The target is a predicted N-acetyltransferase from Eubacteriales, or possibly one domain of it.

Target sequence: MIFEGDGFYVDLIGDDDFGEITSVYNSNKGFLARHIGKCIVTEDWVKSEVDCMRKLHFSYCKIVESSTGKLAGIIEFKIEKETYLSLLMLNSEYKSKGCGIEVYKAFEKYAKERGSLCIRIDVVAGYNDKVYSFWRRNGFMEFKNAKLKWGKKILPAVIMKKSLL

Starting binder sequence: MSDDDEFSGYTISKVEIGASPGGVRVTLTPAEDDDDDDDDDIILIFDPDGAPLALRFTRAVEAAIAASPDGSVSYSEVEELLEEVERAAQ

Folding the sequences together gives this model.
């Protein structure tokens, strides 16, 4: 267990988790289309993602609902003076229950305890106003405009940061 | 030269590699002394299968920046480096 909040805990993934993790991605079809360019992902794809994150020294973690033991989501990050929160994704079953903000608050506390001075995220501009509003409500501010490029496809994005000082 | 003229004229002074949702991102930071208004960062997205390519590409761009007399390289040179690394991986 790495950190916990009210009704959930966050821990490193184990070999038995890949099926449930795959289900989390596949319950988020809009995200897959927009950020990954796929309709569906496989367990093999997830294993490649985890392998990639480990090589980059990112933590790839599960979010587990304590009462049921069910995998409610995934969170990917690298703790440094400027912590990068690269993914916070809940299974669609857990959306709209306030789980996302509670997980983020627990993560922020954890990052601050580990010596982080700020947290960075990247948001695709114009993708989903609710996503942008979520991060604004959590105190993230626009830092710099960016463009995301996949081959010839270009999407506007914004780098957002929150000071922990 | 890329078909996406949007980055024409950019010069790149910094490259960083990091995680992306579902893969790897390589962030290219425009040079500060560019005469254009604040140029956007360029974030190239690679899926997990492309992570070794992204790492080699990042190292190639780092080396090119380090070898440059003014500490920057044009975006067209960066695109040529990506094509070179892609060909070498075949």
């Amino acid at each position: 267990m790495i950190f916990e909040g009210d009704g959930f805990y966050v821990d490193l993934i184990g070999d038995d988790d890949f099926g449930e993790i795959t289900s989390v991605y596949n319950s988020n079809k809009g995200f897959l289309a927009r950020h990954i360019g796929k309709c569906i992902v496989t367990e093999d794809w997830v294993k490649s993602e985890v392998d990639c994150m480990r090589k980059l020294h990112f933590s790839y973690c599960k979010i587990v609902e304590s009462s049921t033991g069910k995998l409610a989501g995934i969170i990917e990050f690298k703790i440094e003076k400027e912590t990068y929160l690269s993914l916070l994704m809940l299974n669609s079953e857990y959306k709209s229950k306030g789980c996302g903000i509670e997980v983020y608050k627990a993560f922020e506390k954890y990052a601050k305890e580990r010596g982080s001075l700020c947290i960075r995220i990247d948001v695709v501009a114009g993708y989903n106003d609710k996503v942008y509003s979520f991060w604004r409500r959590n105190g993230f501010m626009e830092f710099k405009n960016a463009k995301l490029k996949w081959g010839k496809k270009i999407l506007p994005a914004v780098i957002m940061k929150k000071s922990l000082l | 030269m890329s078909d996406d003229d949007e980055f024409s004229g950019y010069t790149i002074s910094k490259v960083e590699i990091g995680a992306s949702p579902g893969g790897v991102r390589v962030t290219l930071t425009p040079a500060e002394d560019d005469d254009d208004d604040d140029d956007d960062d360029i974030i190239l997205i690679f899926d997990p299968d492309g992570a070794p390519l992204a790492l080699r590409f990042t190292r190639a761009v780092e080396a090119a920046i380090a070898a440059s007399p003014d500490g920057s390289v044009s975006y067209s040179e960066v695109e040529e480096l990506l094509e070179e690394v892609e060909r070498a991986a075949q």

Every structure and every effect on binding described here was predicted by computer, and none was measured.

The binder mutation L44W ranked higher than the starting sequence and became the working design. Position 44, in the binder's third strand, lay against the target's K149 as either leucine or tryptophan. With the partner unchanged, the gain may have come from the broad indole ring covering more of the lysine's hydrocarbon chain.

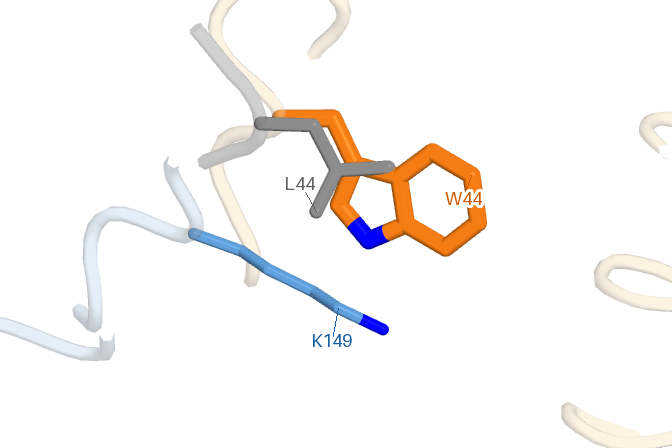
L44W beside target K149, with the old side chain in gray, the new one in orange and target residues in blue. Throughout, dashed lines are the polar contacts of just the one model drawn; the text goes by what most predictions agree on, which may be fewer bonds.

V24L ranked far lower and was discarded. In the binder's second strand, valine had rested against C52 and L56 of a target helix. The leucine variant yielded no reliable bound structure, so its contacts could not be read. One plausible explanation is that the site was too snug for a longer side chain, even a hydrophobic one.

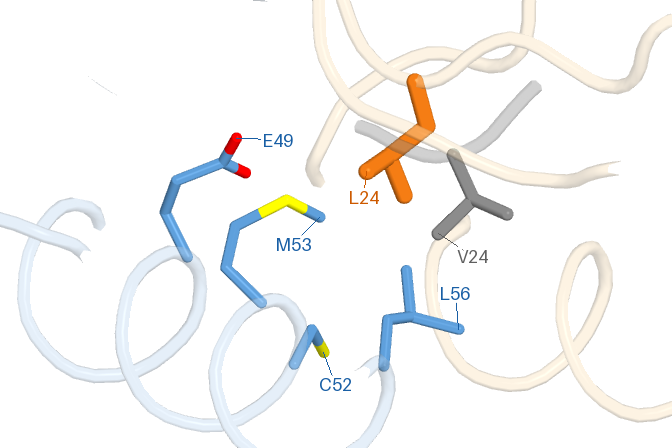
V24L with target E49, C52, M53 and L56.

Together, D3S and P52D produced a variant that ranked far higher, and both were carried forward. Neither position had made lasting contact with the target before. S3, in the N-terminal loop, now met the target's I154, which binder E6 ceased to touch, while D52 in the binder's first helix formed a salt bridge with target K55. The new charge pair, the removal of an acid near I154 and the release of proline's constraint on the helix could each have helped, and the two mutations were not tested separately.

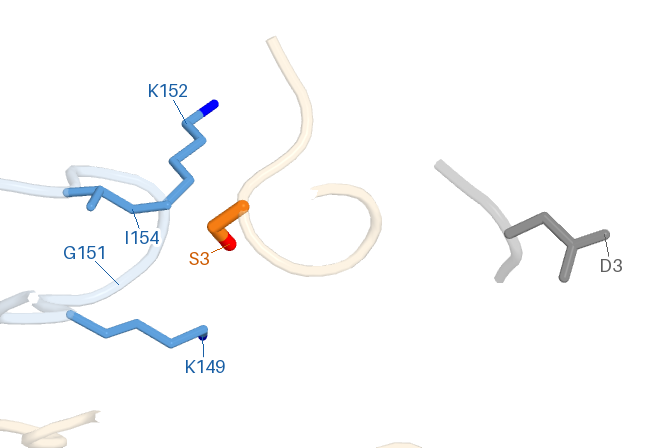
D3S, with the old binder overlaid on the new pose, near target K149, G151, K152 and I154.

I42V left the ranking essentially unchanged and was not adopted. Both side chains at this third-strand position only grazed the target's K147, so the missing methyl group had probably contributed little.

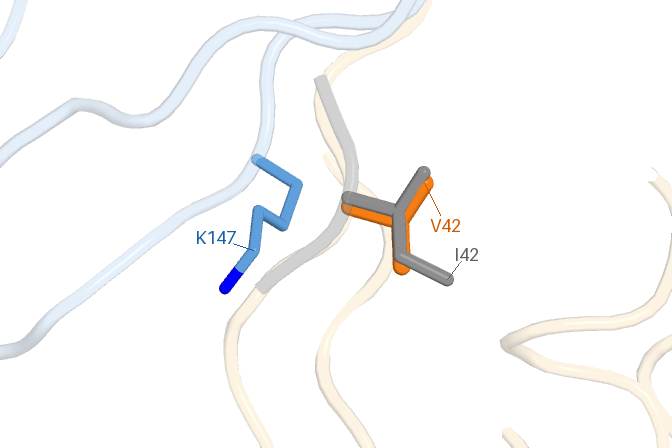
I42V beside target K147.

A variant combining A19L and I45V ranked far lower and was dropped. In the binder's first strand, A19 had sat against target M53 and F58; leucine kept those neighbors, reached L56 and made a backbone hydrogen bond to Y84. In the third strand, V45 preserved isoleucine's backbone pairing with target K149 and its contact with W150. Elsewhere, binder R25 gained a salt bridge to target D122, but binder G23 lost its backbone hydrogen bond to target E49, and binder P48 left target S48. The bulkier leucine may have shifted the binder along the target helix, although the valine could also have been responsible.

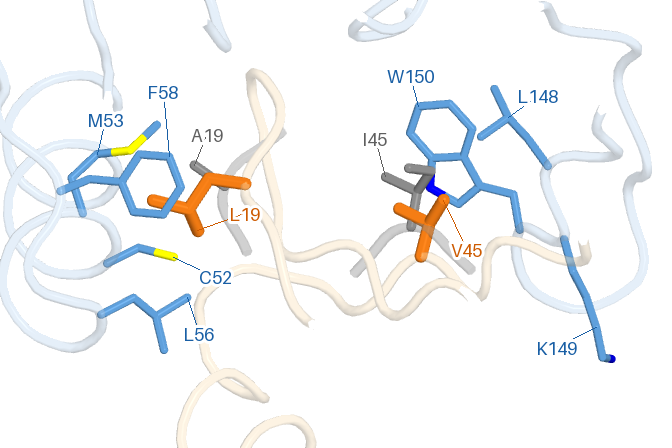
A19L and I45V with target M53, L56, F58, K149 and W150.

With S3P the ranking held level, and the working design kept serine. Proline touched the target's I154 as serine had, suggesting that this loop position needed neither a hydroxyl nor much backbone freedom.

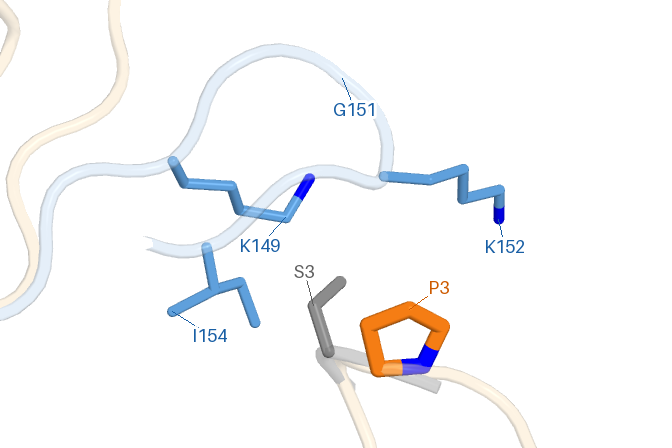
S3P near target K149, G151, K152 and I154.

I43V with Y75F ranked lower, and neither was kept. Binder I43 had lain against target A146 and L148 while pairing its backbone with K147 and K149. The shorter valine retained the pairing and L148 but no longer reached A146. In the binder's second helix, Y75 had just brushed target K149, a contact that phenylalanine did not sustain, while binder I42 settled against that lysine. Poorer filling at 43, the missing hydroxyl at 75, or both could account for the decline.

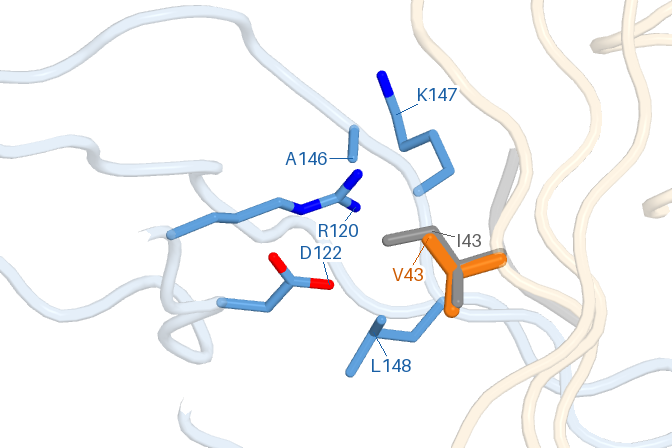
I43V among target R120, D122, A146, K147 and L148.

Y75D on its own ranked far lower, so tyrosine stayed. Aspartate lost the faint contact with target K149, though binder E79 gained a salt bridge to it. These contacts do not explain so large a fall. Tyrosine may have supported the binder's own fold, a job poorly suited to a short, charged side chain.

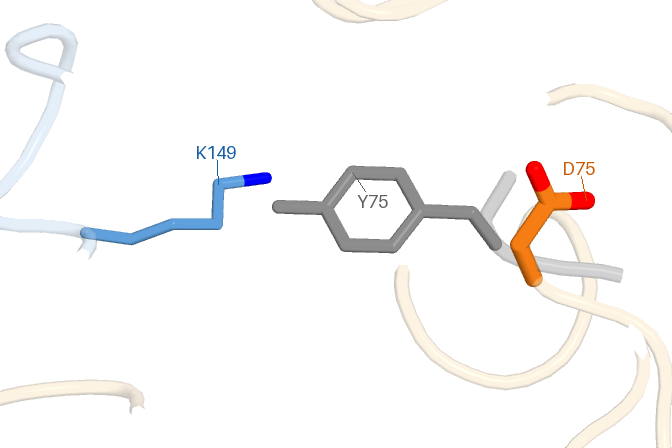
Y75D near target K149.

G22Q ranked about the same as the working design and was set aside. In the loop between the binder's first two strands, glycine had made a backbone hydrogen bond to target E49. Glutamine instead hydrogen-bonded to the backbone of target H35 and leaned against H35 and W150, while binder I45 picked up target L148. The gains and the loss apparently balanced.

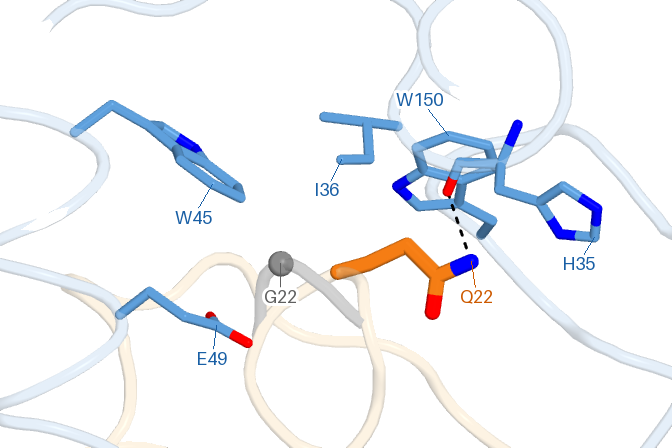
G22Q with target H35, I36, W45, E49 and W150.

S3A also made no appreciable difference to the ranking and was not retained. Alanine gave up serine's contact with target I154, which was therefore probably worth little. This hints that the earlier gain from D3S and P52D owed more to position 52, or to removing D3, than to serine itself.

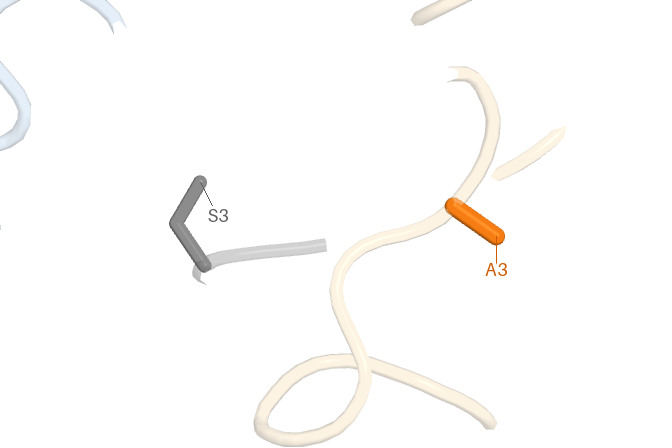
S3A, with the old binder overlaid on the new pose and no target residue near enough to draw.

The pair R25L and D47E ranked lower and was left behind. R25, in the binder's second strand, had lain against target Y84 and hydrogen-bonded to it, despite the like charge of R120 nearby. Leucine only skimmed Y84 and D122, and either acid at loop position 47 made marginal contact with target W150. Binder T27 gained a hydrogen bond to target R120 and binder I45 met L148, but E16 came close to another acid, E82. The binder's G23 and P48 also lost their contacts with target E49 and S48. Losing arginine from a polar patch seems the likelier cause, though it was not isolated.

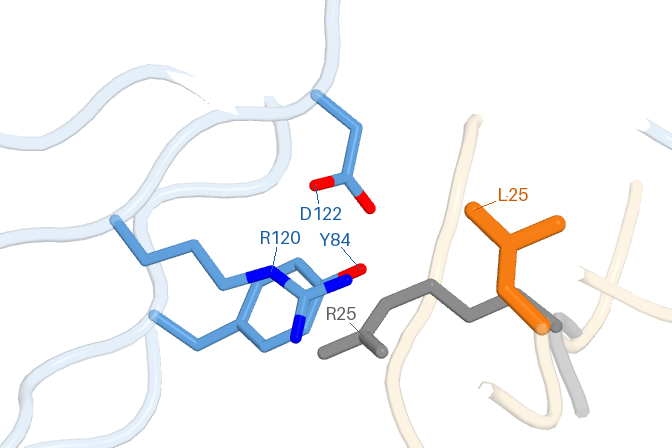
R25L with target Y84, R120 and D122.

I43L ranked higher and joined the working design. Leucine maintained the backbone pairing with target K147 and K149 and the contact with A146, but exchanged L148 for D122. Around it, binder R25 formed a salt bridge with D122, I42 met K149, and I45 took up L148. Since leucine and isoleucine are the same size, the benefit probably came from shape, with the branch farther from the backbone letting the strand seat better.

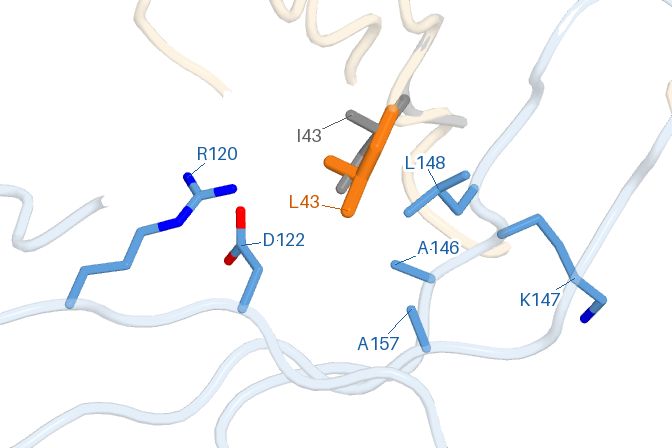
I43L among target R120, D122, A146, K147, L148 and A157.

I42F lowered the ranking and was not taken forward. Isoleucine had been resting against target K149, whereas phenylalanine lay against K147, and binder L43 gained contact with target L148. Valine had been tolerated here before I43L, so the ring's bulk or the loss of a β-branched, strand-favoring residue may have been the cost.

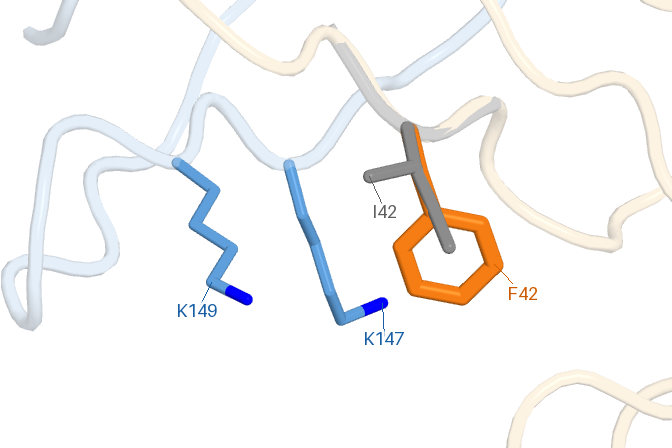
I42F with target K147 and K149.

T11E ranked on a par with the working design, which kept threonine. Neither residue at this binder loop position consistently engaged the target, so the added charge had no evident partner.

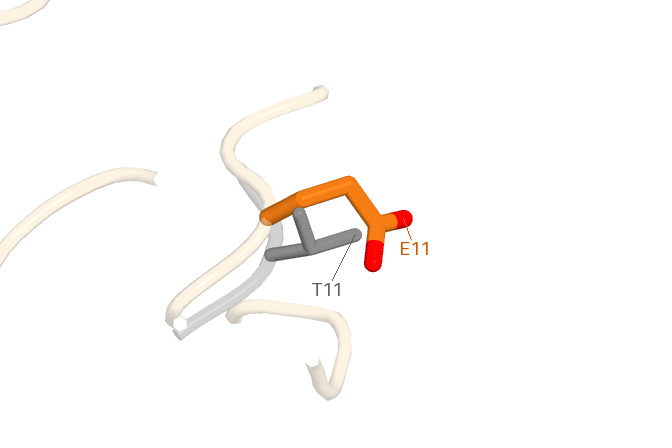
T11E, with no target residue close enough to draw.

The ranking was likewise steady for D49E, which was not kept. Neither acid in this binder loop held a contact with the target. Binder E6 came to rest against target K147, without noticeable benefit.

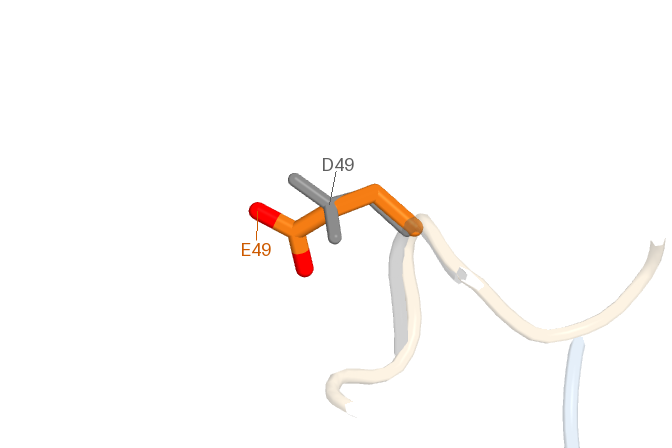
D49E, with no target residue within drawing range.

The best design overall carried D3S, L44W, P52D and I43L. It ranked far higher than the start, and its interface was predicted with confidence.

Final binder sequence: MSSDDEFSGYTISKVEIGASPGGVRVTLTPAEDDDDDDDDDILWIFDPDGADLALRFTRAVEAAIAASPDGSVSYSEVEELLEEVERAAQ

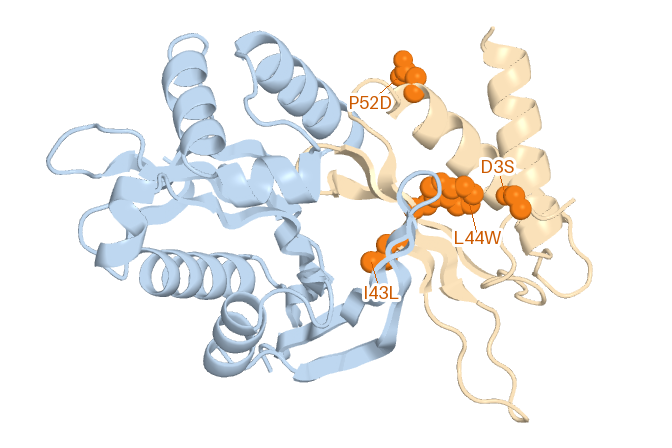
The whole final complex, with the target in pale blue, the binder in pale orange and side chains that differ from the start as orange spheres.

For this target, the predictions favor a binder strand that pairs its backbone with target N145, K147 and K149 through positions 41, 43 and 45. On that strand they favor leucine at 43, tryptophan at 44 against K149, and a β-branched aliphatic residue at 42 over phenylalanine. Against the target's C52, M53, L56 and F58, the favored design used I17, a small alanine at 19 and valine at 24, with P21 meeting target F31 and L87.

Around these contacts, the predictions favor complementary charge, though these pairs were not tested singly. Binder D4, E6, D40, D41 and D52 faced the target's lysines, E16 paired with target R120, and R25 engaged target D122 and Y84. Binder positions 3, 11, 22 and 49 tolerated the substitutions tried on their own. The clearest things to avoid were leucine at 24 and aspartate in place of Y75. Enlarging A19, shortening positions 43 or 45 and replacing R25 also call for caution, although each ranked lower only in company with another mutation.